# Substitutions in a nanobody against a Desulfurobacterium protein

The surface this nanobody covers gathers the target's N-terminus, a nearby loop, strand edges, and the end of a helix with the loop that follows it. The target is a dinitrogenase iron-molybdenum cofactor biosynthesis domain-containing protein from Desulfurobacterium. All structures, and all judgments of whether binding rises, falls or holds, are computed rather than measured.

Target sequence: MIIAVPAIETEINGKRLISPHFGKAPAFVIYNGITEDSMLVENPKNRAGYGGGRLIADLFMRNGVDVVLVKEMGEGAFFNLQSAGVKVFLIPENVKFVEDAIKFYIEGKLQLLTEPSESGHHH

Starting nanobody: EVQLVESGGGLVQAGGSLRLSCVASGITISTHVMAWYRQPPGNERDWVATIMDSTTFYADSVKGRFTVSRDNAKNTLYLQMNSLEPEDTATYYCWDLDIQIWGQGTLVTVSS

This is the structural model for those sequences.
Amino acid sequence: MIIAVPAIETEINGKRLISPHFGKAPAFVIYNGITEDSMLVENPKNRAGYGGGRLIADLFMRNGVDVVLVKEMGEGAFFNLQSAGVKVFLIPENVKFVEDAIKFYIEGKLQLLTEPSESGHHH
Amino acid sequence: EVQLVESGGGLVQAGGSLRLSCVASGITISTHVMAWYRQPPGNERDWVATIMDSTTFYADSVKGRFTVSRDNAKNTLYLQMNSLEPEDTATYYCWDLDIQIWGQGTLVTVSS
């Protein structure tokens, strides 16, 4: 089981902040559930500029990502990941660190996203 | 129809052992992340254990006493419970994290 979480590159007291946005995240933490190791991988869209939506899905496929944990996910990203067989889970607003989100997933506390979720609450 | 059906609960004296089973039908659980929860009388469901591929995770209160495993040929999740204590008295539930369904539960009563 390989888990991806959009992340801020900066750590605070050995814990890494979750990026509130999936597609605009500076990086992803890739956690290996077998080895219990993680790595930080730069978001490939940062170099591609506009139109790089498939680059993240390609990155996840190359790393064997099975699951992604997010604060929100737009329609395009959701369907690209779903077509790649990647499941999407929602992180509660009060969970701030990547390590805590992974723990919540392991403990079965995260909700499976069955349709797109957007920060469209900017209405 | 997709179902998880727990069994193996019962009355046991403190220090005893039980093995719980969760049989899945209508889905294959071999690649799913599976968990056990328990609900003590009058309390909320508490996480007990999770199995993810071959890696297992446990609540602190059960580490060293409980073992989660699965038999993919039988499409079945197991919870081996050793050194049972009265505090382990609860209804035990199987949970599939990937499709988010519960089983019906099996009651474990540990008497002193």

Numbering runs sequentially along each chain, without an antibody scheme. Each design is built on and compared with the reference, the best design so far, initially the starting nanobody.

## Asp98Ser

How would Asp98Ser change the binder's engagement with the target? Predicted engagement weakens sharply. Asp98, in CDR3, rests against the target's Lys87, but the serine design has no reliable placement. Serine may be too small for this spot.

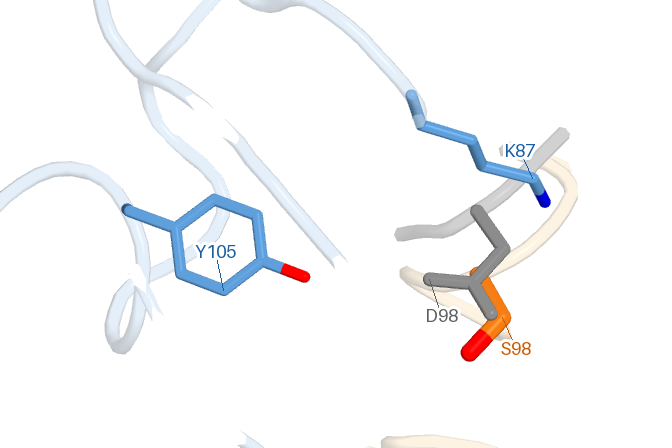
Asp98Ser near the target's Lys87 and Tyr105, with the old side chain gray, the new one orange and target residues blue. Only one of the repeated predictions is pictured each time, with dashes for its possible hydrogen bonds; a bond that most other predictions lack is treated as absent in the text.

## Gln100Asn

Does Gln100Asn strengthen the binder's hold? No, predicted binding gets much weaker. Gln100, in CDR3, hydrogen-bonds to the target's Leu110 backbone and lies against Gln111 and Leu112. Asparagine yields no convincing complex, perhaps because its amide falls one carbon short.

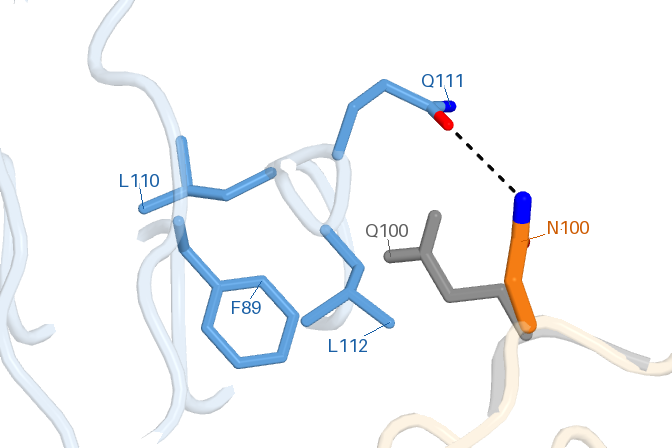
Gln100Asn with the target's Phe89, Leu110, Gln111 and Leu112.

## Val33Ile/Phe57Ile

Is Val33Ile/Phe57Ile predicted to be the better binder? No, it is predicted far worse. Val33, in CDR1, grazes the target's Met1 and Tyr105, while Phe57, in CDR2, leans on its Ile106. The variant has no dependable pose, and either substitution could be responsible.

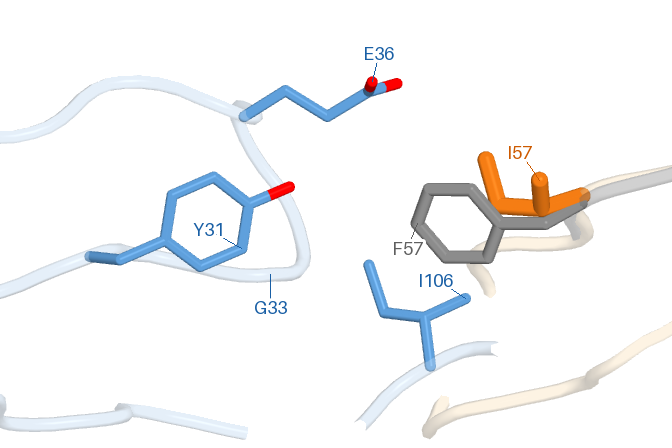
Phe57Ile, overlaid on the reference pose, with the target's Gly33, Glu36 and Ile106.

## Asp53Gly/Leu97Ile

What does Asp53Gly/Leu97Ile do to the interaction? It tightens the modelled interaction, and this design becomes the reference. In CDR2, Gly53 gives up aspartate's hydrogen bond to the target's Met1 backbone and most of its contact with Ile34. In CDR3, Ile97 keeps leucine's contact with the target's Gly108 and adds Tyr105, to which the binder's Asp98 now hydrogen-bonds. A closer CDR3 fit may outweigh the losses, though neither substitution is tested alone.

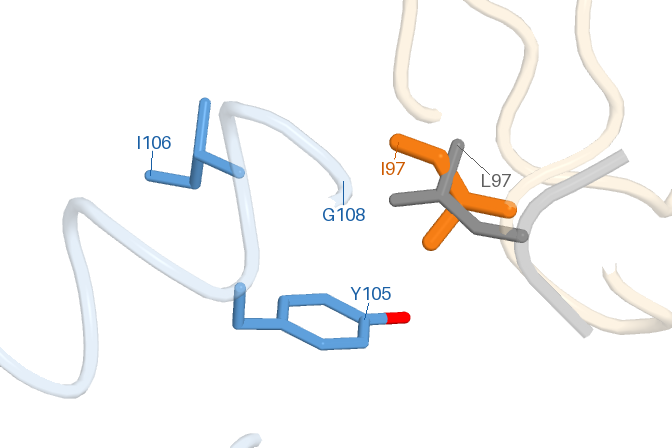
Leu97Ile with the target's Tyr105, Ile106 and Gly108.

## Ile97Arg/Gln100Arg

How would Ile97Arg/Gln100Arg change engagement? It is predicted to weaken greatly, and no credible pose emerges. In the reference, Ile97 sits against the target's Tyr105 and Gly108, and Gln100 bonds to its Leu110 and Leu112 backbones. Long, charged arginines may fit poorly at either site.

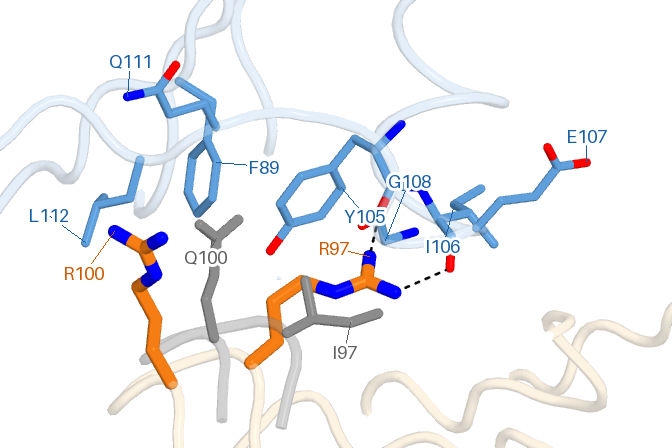
Ile97Arg/Gln100Arg with the target's Tyr105, Gly108, Gln111 and Leu112.

## Phe57Val/Gln100Ile

Does Phe57Val/Gln100Ile strengthen the hold? No, computed binding falls steeply, with no trustworthy placement. Valine removes the ring lying on the target's Ile106, and isoleucine lacks an amide to bond with its Leu110 and Leu112 backbones. Either loss might suffice.

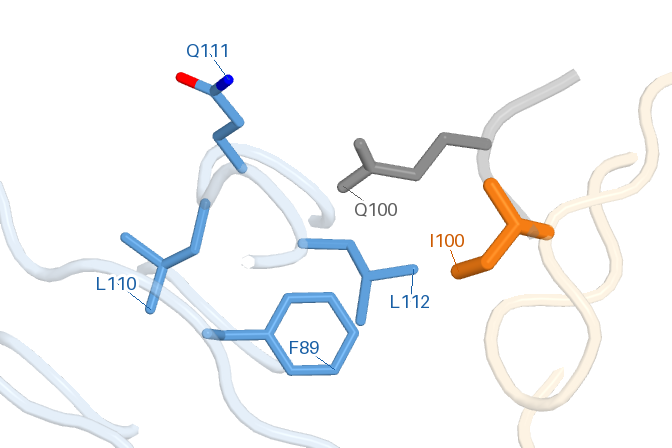
Gln100Ile with the target's Phe89, Leu110, Gln111 and Leu112.

## Asp98Glu

Is Asp98Glu predicted to bind better? No, it is predicted comparable, and the reference stays. The longer acid trades a hydrogen bond to the target's Tyr105 for a salt bridge with its Lys87, apparently an even exchange.

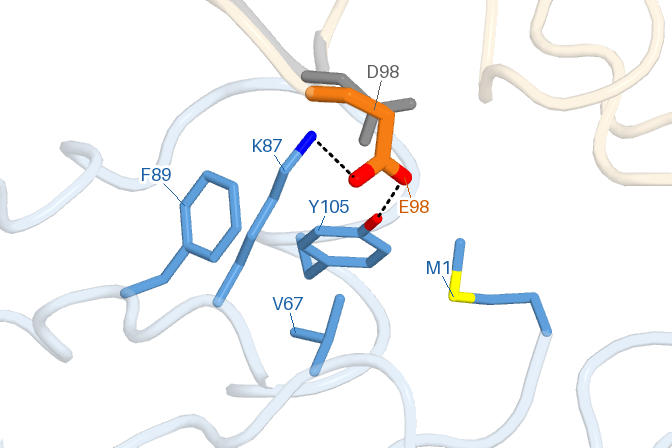
Asp98Glu with the target's Lys87, Phe89 and Tyr105.

## Asp98Tyr

What does Asp98Tyr do to the interaction? It loosens the predicted interaction greatly. The ring touches the target's Met1, Val67 and Lys87, but the bond to Tyr105 disappears. The binder's Thr55 also loses its bond to the target's Gly33 backbone, and Gln100 loses its Leu112 bond and Gln111 contact. The added bulk probably shifts the binder.

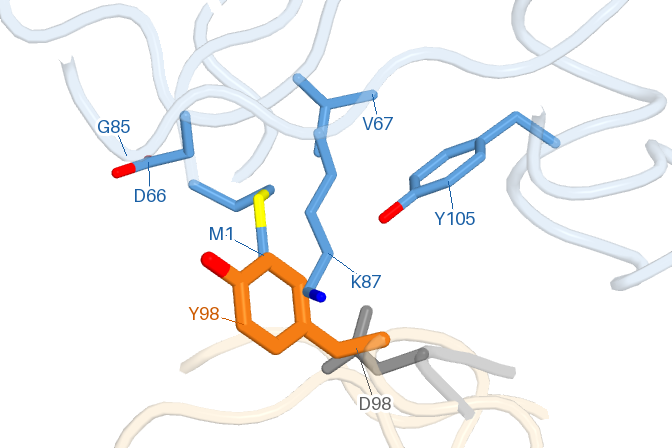
Asp98Tyr with the target's Met1, Val67, Lys87 and Tyr105.

## Phe57Leu

How would Phe57Leu change engagement? Modelled engagement drops sharply, leaving no reliable pose. Leucine is hydrophobic too, so the packing against the target's Ile106 seems to need a flat aromatic ring, which fits the earlier isoleucine and valine results.

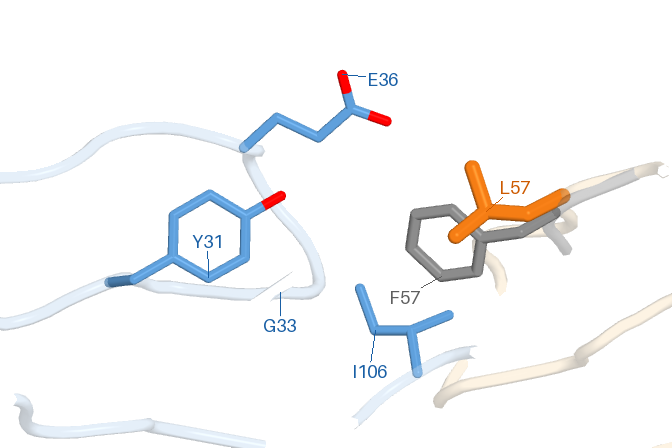
Phe57Leu with the target's Tyr31, Gly33, Glu36 and Ile106.

## Phe57Leu/Ile97Val

Does Phe57Leu/Ile97Val strengthen the hold? No, predicted binding is much weaker, and the complex is uncertain. Valine offers less surface to the target's Tyr105 and Gly108, but Phe57Leu alone already does this much damage, so valine's effect is hidden.

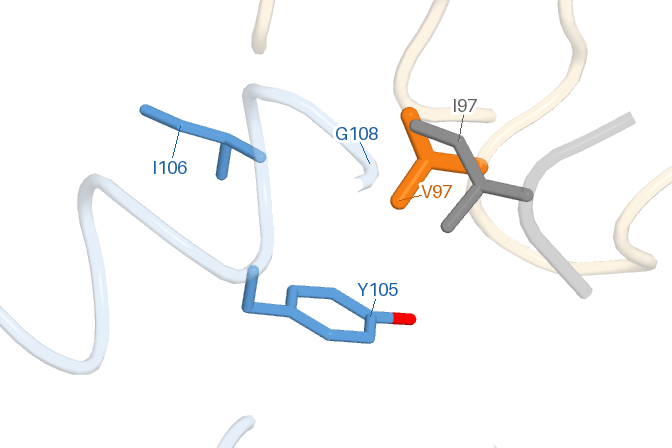
Ile97Val with the target's Tyr105, Ile106 and Gly108.

## Phe57Leu/Ile97Tyr

Is Phe57Leu/Ile97Tyr predicted to bind better? No, it is predicted far worse, again without a credible placement. A ring at 97, beside the target's Tyr105 and Gly108, does not make up for the one removed from its Ile106. Its own effect is unknown.

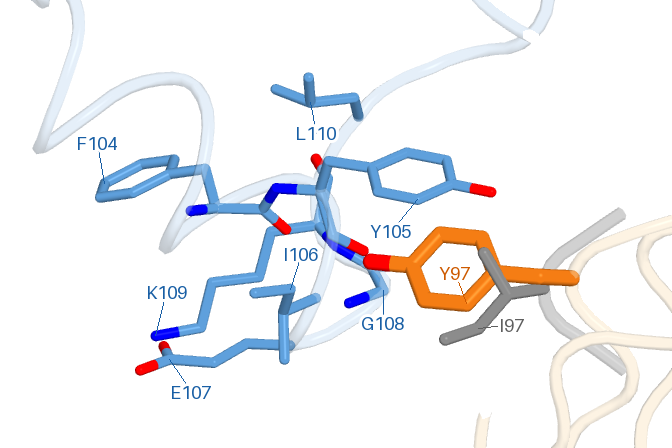
Ile97Tyr, overlaid on the reference pose, with the target's Tyr105, Gly108 and Leu110.

## Phe57Tyr

What does Phe57Tyr do to the interaction? Nothing notable: the predicted interaction holds, and the reference stays. Tyrosine keeps a ring on the target's Ile106 and hydrogen-bonds to its Gly33 backbone. The binder's Thr55 loses its own bond there, which may cancel the gain.

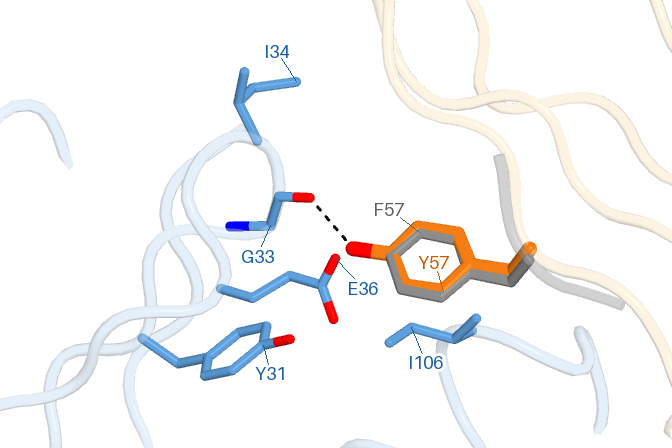
Phe57Tyr with the target's Gly33, Ile34, Glu36 and Ile106.

## Asp98Thr

How would Asp98Thr change engagement? It strengthens predicted engagement and is carried forward. Threonine gives up the hydrogen bond to the target's Tyr105 and rests against its Lys87. These contacts do not explain the gain, though the position may suit a polar side chain larger than serine and smaller than tyrosine.

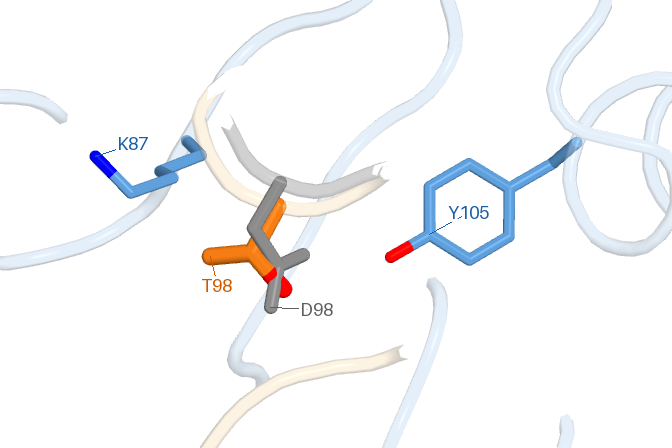
Asp98Thr with the target's Lys87 and Tyr105.

## Val33Pro/Phe57Tyr

Does Val33Pro/Phe57Tyr strengthen the hold? Yes, predicted binding improves, making this the new reference. Pro33, like the valine it replaces, contacts the target's Met1. Tyr57 stays on the target's Ile106 and takes over the Gly33 backbone bond and Glu36 contact from the binder's Thr55. Thr55 now leans on the target's Ile34, while Thr98 eases off its Lys87. Phe57Tyr alone was neutral in an earlier reference, so proline might help by stiffening CDR1, but its contribution is not isolated.

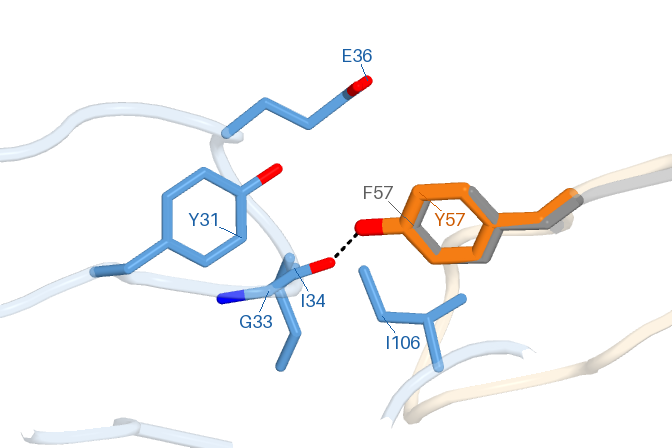
Phe57Tyr with the target's Gly33, Ile34, Glu36 and Ile106.

## Ile97Asp/Gln100Arg

Is Ile97Asp/Gln100Arg predicted to bind better? No, it is predicted far worse, with no convincing complex. Aspartate puts a charge where isoleucine meets the target's Tyr105 and Gly108, and arginine replaces the amide bonded to its Leu110 and Leu112 backbones. Their effects cannot be separated.

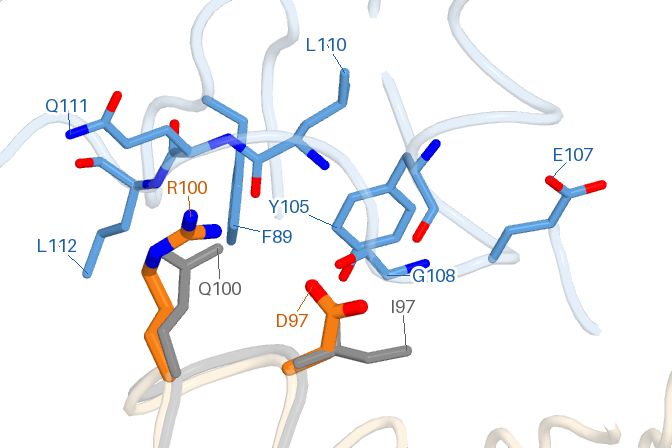
Ile97Asp/Gln100Arg, overlaid on the reference pose, with the target's Tyr105, Gly108, Leu110 and Leu112.

## Trp95Lys

What does Trp95Lys do to the interaction? It loosens the modelled interaction. This CDR3 residue still hydrogen-bonds to the target's Gly108 backbone but no longer packs there. The binder's Tyr37, Met52 and Gln100 also lose packing against the target's Glu107, Tyr105 and Gln111, respectively. The broad indole ring probably helps seat the whole interface.

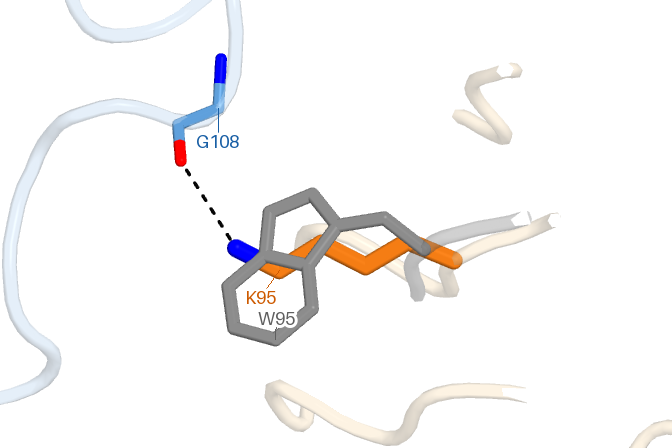
Trp95Lys with the target's Gly108.

## Thr55Ser/Thr98Ile

How would Thr55Ser/Thr98Ile change engagement? Predicted engagement weakens greatly. In CDR2, Thr55 packs against the target's Ile34 and bonds to its backbone, whereas serine merely brushes Gly33 and Ile34. Ile98 presses on the target's Lys87, which threonine only skims, yet the binder's Tyr37 and Gln100 lose packing against Glu107 and Gln111. Either substitution could disturb the fit.

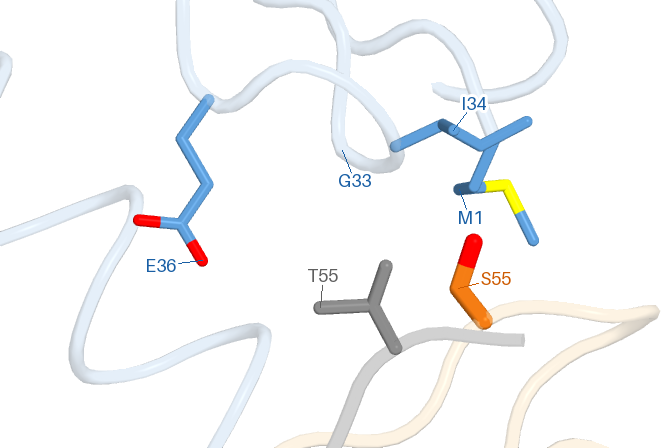
Thr55Ser with the target's Met1, Gly33, Ile34 and Glu36.

## Thr50Arg/Gln100Ile

Does Thr50Arg/Gln100Ile strengthen the hold? No, computed binding is much weaker, with no dependable pose. Thr50, in CDR2, nestles against the target's Ile106 and hydrogen-bonds to its backbone. Arginine may crowd that spot, while isoleucine removes Gln100's amide, so the cause is ambiguous.

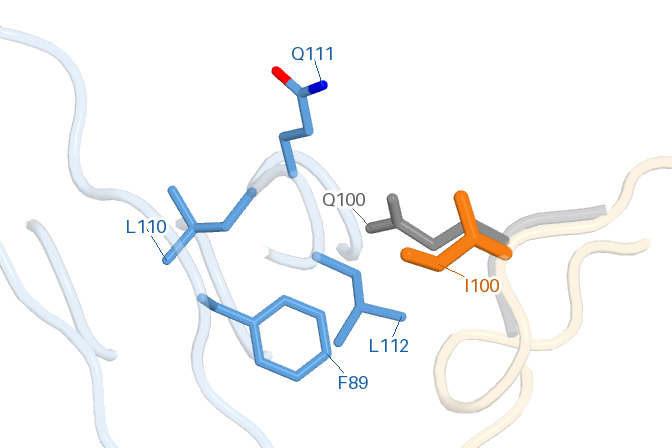
Gln100Ile, overlaid on the reference pose, with the target's Leu110, Gln111 and Leu112.

## Thr50Leu/Gln100Phe

Is Thr50Leu/Gln100Phe predicted to bind better? No, it is predicted far worse and cannot be placed reliably. Neither new side chain can hydrogen-bond to the target's backbone, at Ile106 or at Leu110 and Leu112. Either loss could explain the result.

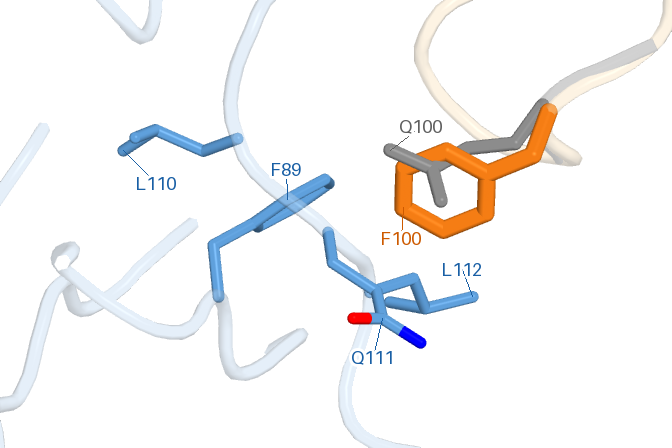
Gln100Phe, overlaid on the reference pose, with the target's Leu110, Gln111 and Leu112.

## Val33Pro/Asp53Gly/Phe57Tyr/Leu97Ile/Asp98Thr

The best design overall carries these substitutions. It is predicted to bind far better than the starting nanobody, and its interface is modelled with moderate confidence.

Final nanobody: EVQLVESGGGLVQAGGSLRLSCVASGITISTHPMAWYRQPPGNERDWVATIMGSTTYYADSVKGRFTVSRDNAKNTLYLQMNSLEPEDTATYYCWDITIQIWGQGTLVTVSS

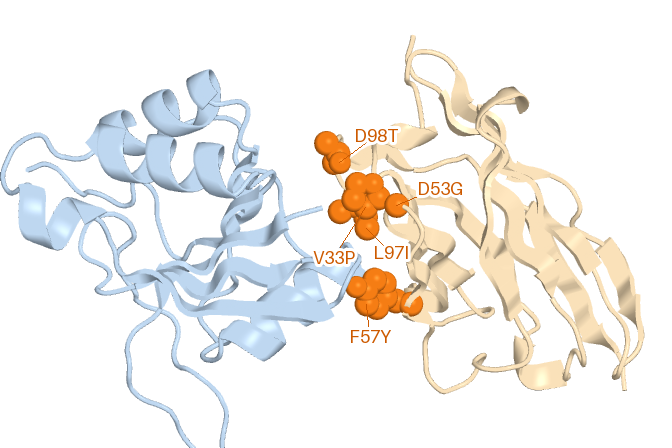
The final complex, with the target pale blue, the binder pale orange and side chains that differ from the start as orange spheres.

## What the target wants

The predictions favor a binder that hydrogen-bonds to the target's exposed backbone and packs closely alongside it. The clearest preferences are an aromatic ring at binder position 57 against the target's Ile106, glutamine at 100 reaching Leu110 and Leu112, and tryptophan at 95 over Gly108. Position 98, near the target's Lys87, does best with threonine and tolerates either acid.

Less directly supported are the binder's threonines at 50 and 55, bonded to the target's Ile106 and Ile34 backbones, and Pro33, Gly53 and Ile97, which each arrived in a pair. Framework Tyr37 and Trp47 meet the target's Glu107, and Met52 covers its Met1, Gly33 and Tyr105, but these are never varied.

The predictions disfavor aliphatic side chains at 57, shortening Gln100, lysine at 95, and serine or tyrosine at 98. Charge at 97, bulk at 50, and arginine or hydrophobic residues at 100 also look unpromising, though they appear only alongside other substitutions.